The target was a NadR/Ttd14 AAA domain-containing protein from the fungal group leotiomyceta.

Target sequence: MKNVYIIGAQSTGKTTLVNAVECKLEETAKNDGWQRPFIIREVARTVLKDKYFSREDISESPKRALQLQEHILAAQLRAETAATALNASNWYICDRSGLDPIVYARYFVGEDAAAAMLTSEAWLGLEGRMKKGIVIVCEAGCTWLIDDGVRLMPKDMEEWMCVDTAFRDLLKTRGIHFSIISKDTTDLNERVEYVEKAIQDALQ

Its largely helical site was addressed by an antibody Fv with this starting sequence: VH: QITLKESGPTLVKPTQTLTLTCTVSGFSLTRAFAHWIRQPPGKALEWLGVILTDVRKAYNAAFMSRLTITKDNSKNQVVLTMNNMDPVDTATYYCARADTKINGLDYWGQGTLVTVSS VL: DIQMTQSPSSLSASVGDRVTITCKASQDIRKGVAWYQQKPGKAPKLLIYDASKPFTGVPDRFSGSGYGTDFTFTISSLQPEDIATYFCQQGYSDRSTFGQGTKLEIK

Co-folded model of the target and the binder:
Amino acid sequence: MKNVYIIGAQSTGKTTLVNAVECKLEETAKNDGWQRPFIIREVARTVLKDKYFSREDISESPKRALQLQEHILAAQLRAETAATALNASNWYICDRSGLDPIVYARYFVGEDAAAAMLTSEAWLGLEGRMKKGIVIVCEAGCTWLIDDGVRLMPKDMEEWMCVDTAFRDLLKTRGIHFSIISKDTTDLNERVEYVEKAIQDALQ
Amino acid sequence: QITLKESGPTLVKPTQTLTLTCTVSGFSLTRAFAHWIRQPPGKALEWLGVILTDVRKAYNAAFMSRLTITKDNSKNQVVLTMNNMDPVDTATYYCARADTKINGLDYWGQGTLVTVSS
Amino acid sequence: DIQMTQSPSSLSASVGDRVTITCKASQDIRKGVAWYQQKPGKAPKLLIYDASKPFTGVPDRFSGSGYGTDFTFTISSLQPEDIATYFCQQGYSDRSTFGQGTKLEIK
């Protein structure tokens, strides 16, 4: 079984999709004898529990923004390493990846900061795992996910699309194969079926 | 083993420019911050500036007009340039490293005493 | 810029005593404080980072605590080799700041 990475800009329904895929695969494993994957939740939540970092750091201090993304990168490596330990299943599904903090460093800190992170041993190890895995990008612009029908502000939409472009550009530059769940695929069951098909196609 | 070593002149005349080089080993300047700190004889440590893993810098406001920090990653060197030296700038000058994941200067050079006198 | 006010400026204590040094930041720096030991003629050595985490090889008698603006450094049982000057430093902001130092002497 190949590991699965569900990545992309904020507010693209990644966590909801990961949870729904987990539930569906538990049903499939019960009926069809598939081994359940280990689920790696978004590691940024753990990094932020320490109260040293806040989400506002990303825009308020280049130094703390970089430190935050470096901590997230390290936490991702630890989580993926732990998932392959003796008590983990033989495959896992990630909500985000080691690429995500590098994309945010590129956008919020600068090109040179992201380039420096791409040289790290932690990233090179994670890059190797992603190249052997299934990478699925949730396309930005999912305005249907925002309750009350409120559109994103023009600034929020511009940032949203710039981050989405940065994900795609870095994946291409690093030679990591990926597929895209379109922002126009609004039905959760269809999004889950997309992921299941990608997993099934990799088994052949 | 991580090391940092300051080098440069030990005697400078007033008004001259001081240039100090910090040569590092055992780590990459693309993976750590480099700081300059000084200590006048018998006095407190005084932070001068930092150069980040990219080329962004921050300087002590009191020295901004005459202080420059640069680096060359391929030579493992961080350079401090300080213009218009005065006898009150007589101090031991240190370079130090900060890992990007901690808030502390985890490795220091041994320091170099710079005397400013005619 | 963020000011670090360290106290006391000097301290005399006996071997075995508990020693406490404080630093106050002029604004919230969360856990962004480090503590250093400097012996005469030597470069400072990092003891505590991120307010409370001991650096590698630091004896258990050295500890730190605090969050926000008020920080404390403690030597639980003073040893003869602990004669030094101790500094706090904030690394929270882009422009770092040291405290004035505390000279520790043993009676």

Numbering is sequential along each chain; binder residues are marked VH or VL, and unmarked residues belong to the target. The site centred on the helical stretch from P62 to A74, flanked by K51 to S61 and F108 to S120. All structures and binding outcomes were computational estimates, and none was measured. Each mutation was made in the current lead, initially the starting Fv.

## Design 1: VH F33→Y

Modelled in complex with the target, the VH F33→Y variant was seemingly a far weaker binder. The CDR-H1 phenylalanine had rested against K63, L66 and Q67, whereas the variant could not be placed reliably. The added hydroxyl may have lacked room or a polar partner.

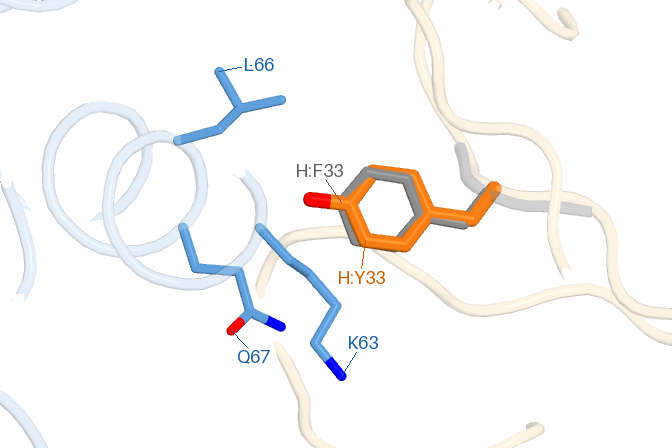
VH F33→Y overlaid on the earlier pose, with the old side chain gray, the new one orange and target K63, L66 and Q67 blue. The close-ups each come from a single predicted structure, whose polar contacts are dashed; some don't hold up in repeat predictions, and the text doesn't count them.

## Design 2: VH A98→Q

Judged against the current lead, VH A98→Q conferred improved predicted binding and was carried forward. The CDR-H3 alanine had made no stable contact, and glutamine only grazed K63 and Q67. However, the VH T100 backbone gained a hydrogen bond to Q67 and VH K101 now lay against E70, suggesting a better-seated loop.

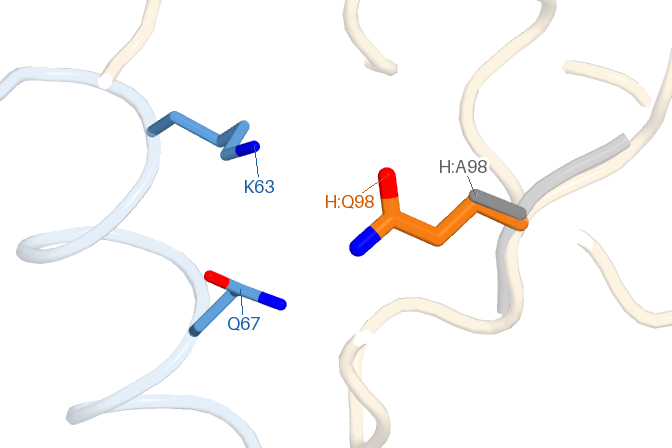
VH A98→Q beside target K63 and Q67.

## Design 3: VL D94→N

VL D94→N was predicted to make a far poorer binder than the current lead. The CDR-L3 aspartate had hydrogen-bonded to S61, and its neutral counterpart gave no dependable complex. With K63 and R64 nearby, the negative charge probably mattered.

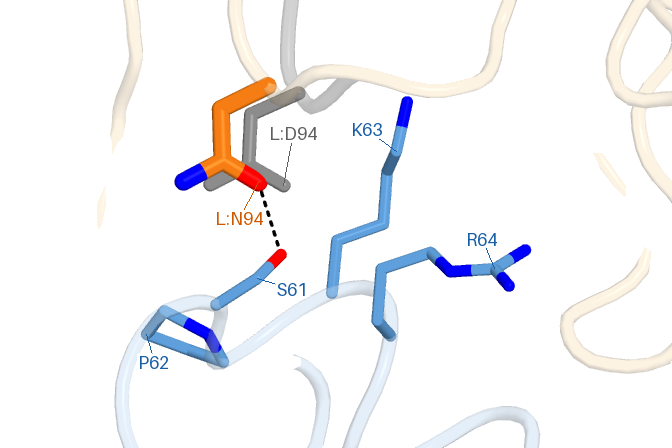
VL D94→N with target S61, P62, K63 and R64.

## Design 4: VH F33→K

The modelled VH F33→K variant appeared to bind much more weakly. No convincing arrangement replaced the ring's contacts with K63, L66 and Q67. Lysine removed a flat, nonpolar surface and may also have repelled K63.

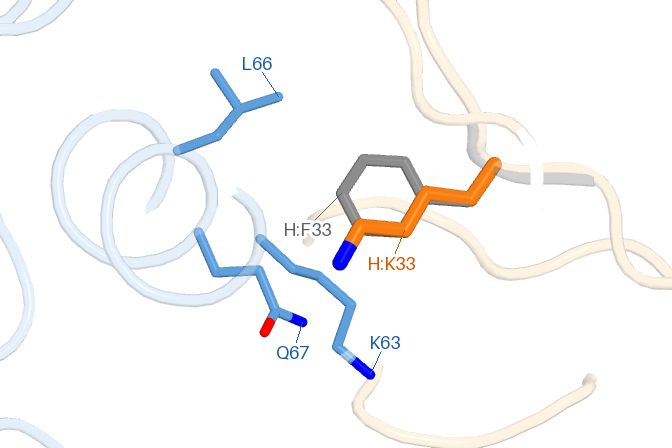
VH F33→K overlaid on the earlier pose, near target K63, L66 and Q67.

## Design 5: VH L52→Q

Against the current lead, VH L52→Q greatly diminished predicted binding. The CDR-H2 leucine had leaned on K63, but the variant's placement was uncertain. A polar amide was perhaps a poor partner for the lysine's hydrocarbon stem.

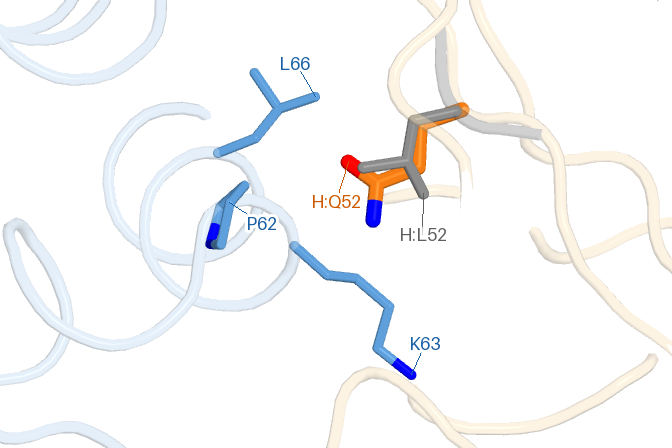
VH L52→Q overlaid on the earlier pose, near target P62, K63 and L66.

## Design 6: VH R31→H

With VH R31→H, the binder was expected to be on par with the current lead, which was retained. The CDR-H1 arginine had formed a salt bridge with E70 and touched S120. Histidine lay against T119 and S120 and hydrogen-bonded to T119 and the A116 backbone, apparently offsetting the lost bridge.

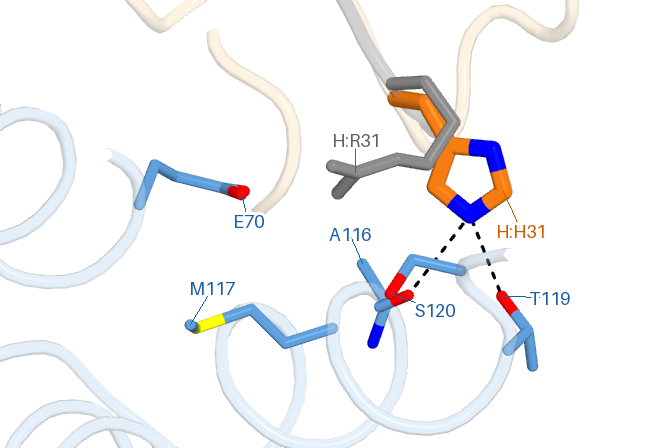
VH R31→H among target E70, A116, T119 and S120.

## Design 7: VH I102→H

In the modelled complex, VH I102→H seemingly gave a weaker binder. This CDR-H3 position kept its backbone hydrogen bond to Q67, but neighbouring VH K101 lost contact with E70. Isoleucine may therefore have helped to shape the loop.

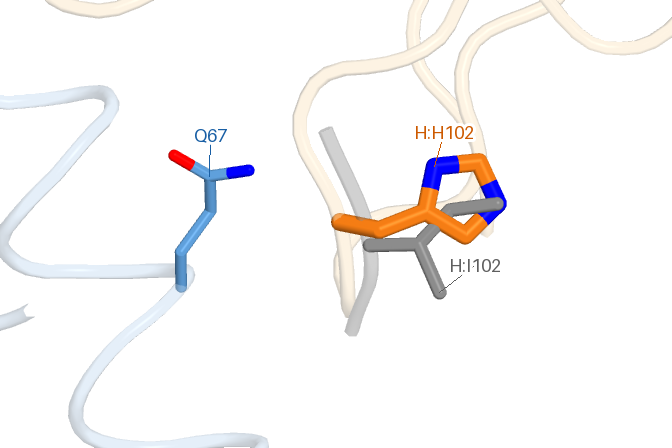
VH I102→H beside target Q67.

## Design 8: VL G91→Y

Relative to the current lead, VL G91→Y conferred sharply reduced predicted binding. The CDR-L3 backbone still bonded to K63, and the new ring reached Y52. Elsewhere, VH N103 gained a hydrogen bond to Q67 and VL K53 a salt bridge to target D50, although VL D50 also approached that like charge. Meanwhile, VH T100 and VH I102 lost their backbone bonds to Q67, and VH K101 left E70. The bulky ring plausibly displaced CDR-H3, at a cost the new contacts could not repay.

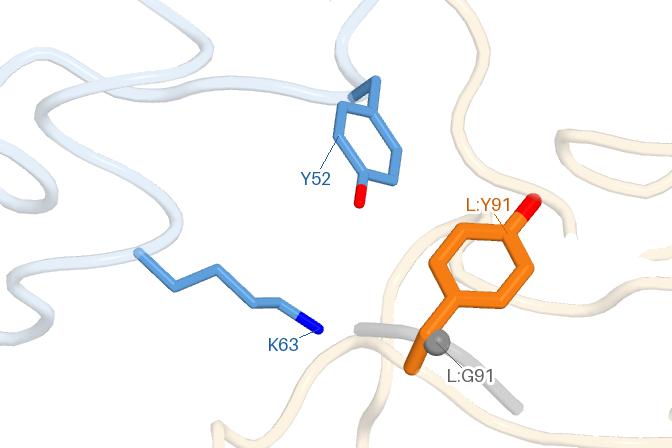
VL G91→Y with target Y52 and K63.

## Design 9: VH K101→N

VH K101→N yielded what was computed to be a much poorer binder than the current lead. The CDR-H3 lysine had lain across E70 and H71, its backbone bonded to H71. Asparagine preserved the H71 contacts and added a hydrogen bond there, but no longer reached E70. Nonpolar contact across both residues seemed the more valuable feature.

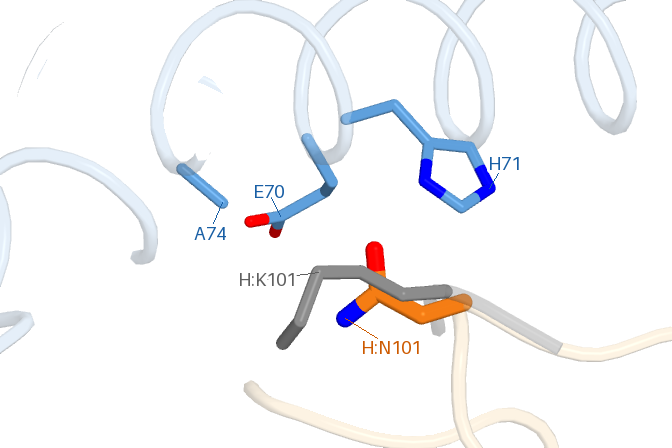
VH K101→N near target E70, H71 and A74.

## Design 10: VH L52→F

The VH L52→F variant, as modelled, was seemingly a weaker binder. Phenylalanine touched K63 as leucine had, and the VL Y92 backbone gained a hydrogen bond to K63. These contacts did not explain the decline.

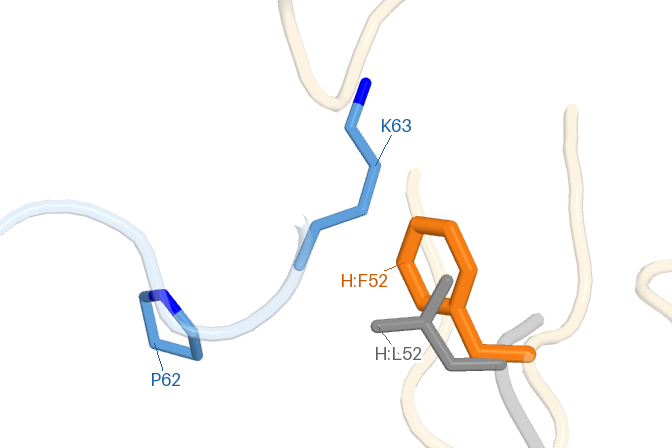
VH L52→F beside target P62 and K63.

## Design 11: VH R56→F

Compared with the current lead, VH R56→F severely diminished computed binding. The CDR-H2 arginine had contacted P62 and hydrogen-bonded to the V109 backbone, whereas the variant found no well-defined binding mode. Phenylalanine's inability to donate that bond was a plausible cause.

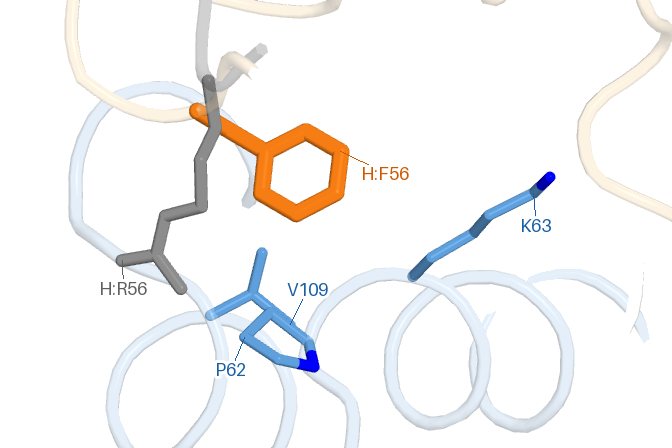
VH R56→F with target P62, K63 and V109.

## Design 12: VL D94→H

With VL D94→H, the Fv was expected to bind far less well than the current lead. Aspartate's bond to S61 again gave way to an unreliable complex. Histidine and asparagine can both form hydrogen bonds, which strengthened the case that charge mattered here.

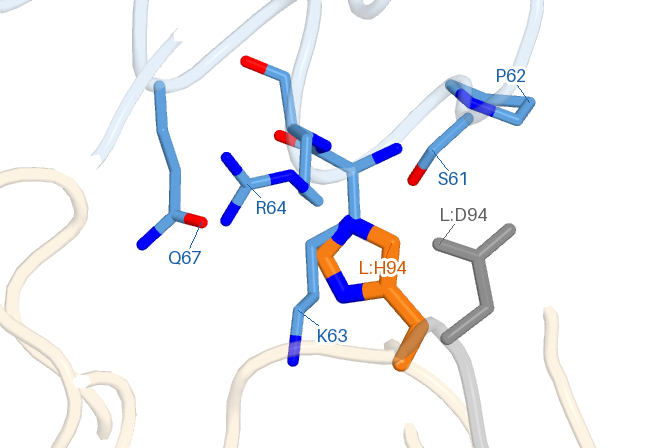
VL D94→H overlaid on the earlier pose, near target S61, K63 and R64.

## Design 13: VL S93→E

Modelled with the target, the VL S93→E variant appeared to bind more weakly. Serine and glutamate made the same CDR-L3 backbone bond to K63, so the contacts left the loss unexplained.

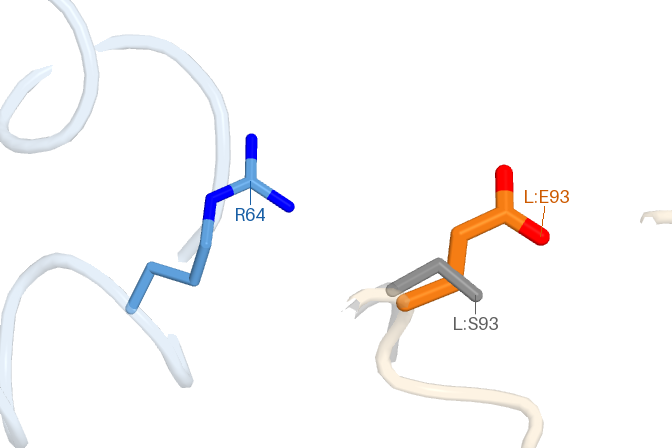
VL S93→E beside target R64.

## Design 14: VH K101→E

Judged against the current lead, VH K101→E conferred diminished predicted binding. Glutamate retained the packing and backbone bond at H71 but lost contact with E70, possibly because the carboxylates repelled each other.

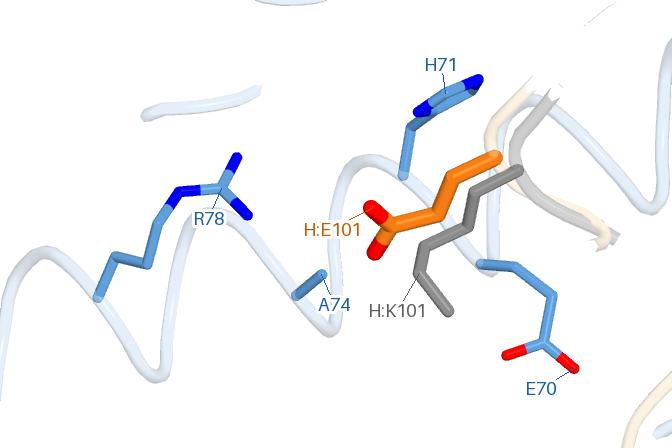
VH K101→E among target E70, H71, A74 and R78.

## Design 15: VH K101→L

VH K101→L was predicted to make a better binder than the current lead and was adopted. Like lysine, leucine spanned E70 and H71 with its backbone bonded to H71, although framework residue VL Y67 lost its hydrogen bond to the K51 backbone. Together with the asparagine and glutamate variants, this suggested that lysine had contributed mainly hydrocarbon surface, which leucine supplied without a charge to desolvate.

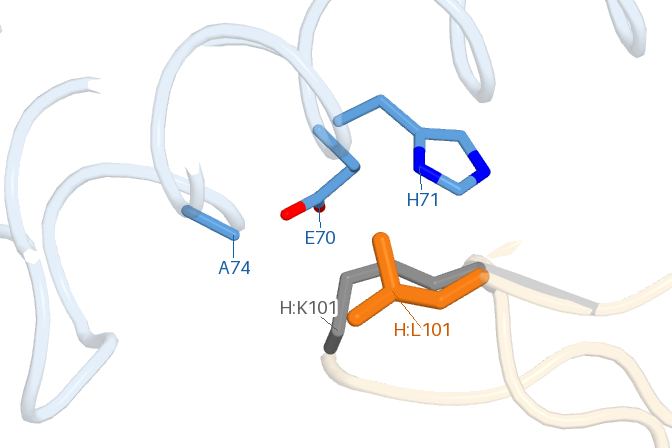
VH K101→L near target E70, H71 and A74.

## Design 16: VH D54→S

The modelled VH D54→S variant was seemingly a far stronger binder and became the current lead. Both side chains at this CDR-H2 position sat against D112 and A113. With serine, VH T30 also touched A116, the VH V55 backbone hydrogen-bonded to D112, and VH Q98 hydrogen-bonded to K63. Removing a negative charge beside D112 probably relieved repulsion and let VH settle closer.

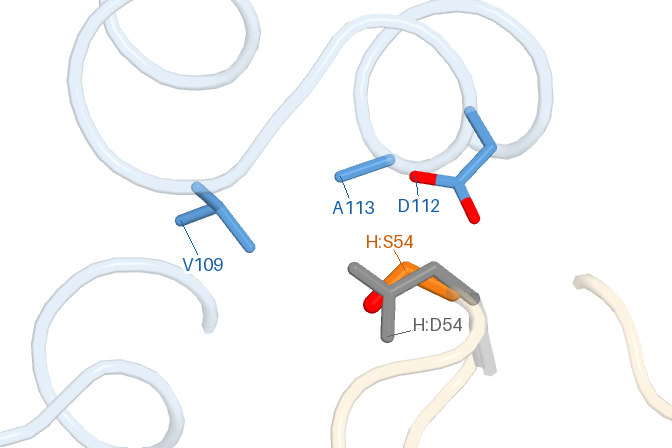
VH D54→S with target V109, D112 and A113.

## Design 17: VL G91→S

Against the current lead, VL G91→S conferred essentially no change in predicted binding and was not kept. The backbone bond to K63 persisted, suggesting that this position had room for a small side chain, though not for tyrosine.

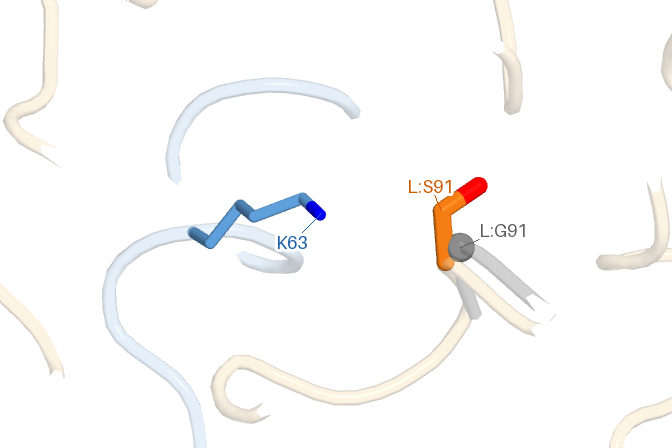
VL G91→S beside target K63.

## What the target favoured

The best design overall carried VH D54→S/A98→Q/K101→L and was predicted to bind far better than the start, with a confidently modelled interface.

Final sequence: VH: QITLKESGPTLVKPTQTLTLTCTVSGFSLTRAFAHWIRQPPGKALEWLGVILTSVRKAYNAAFMSRLTITKDNSKNQVVLTMNNMDPVDTATYYCARQDTLINGLDYWGQGTLVTVSS VL: DIQMTQSPSSLSASVGDRVTITCKASQDIRKGVAWYQQKPGKAPKLLIYDASKPFTGVPDRFSGSGYGTDFTFTISSLQPEDIATYFCQQGYSDRSTFGQGTKLEIK

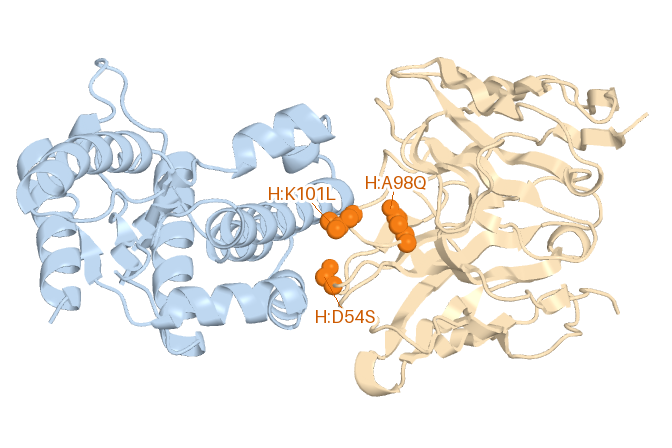
The final complex, with the target pale blue, the binder pale orange and the side chains of VH D54→S/A98→Q/K101→L as orange spheres.

The predictions favoured nonpolar side chains along the central helix, despite its many polar residues: phenylalanine at VH 33 against K63, L66 and Q67, leucine at VH 52 against P62 and K63, and leucine at VH 101 across E70 and H71. Glutamine was preferred at VH 98, where it bonded to K63, and isoleucine at VH 102, where the CDR-H3 backbone engaged Q67. Around this core, they favoured aspartate at VL 94 by S61, arginine at VH 56 for the V109 backbone, and a small, neutral serine at VH 54 beside D112. VH 31 accepted arginine or histidine, and VL 91 glycine or serine.

The predictions disfavoured acids next to D112 or E70, loss of the VL 94 carboxylate, glutamate at VL 93, polar replacements in the nonpolar core, and aromatic bulk at VH 52, VH 56 or VL 91. Extra hydrogen bonds did not rescue designs that gave up the CDR-H3 packing across E70 and H71.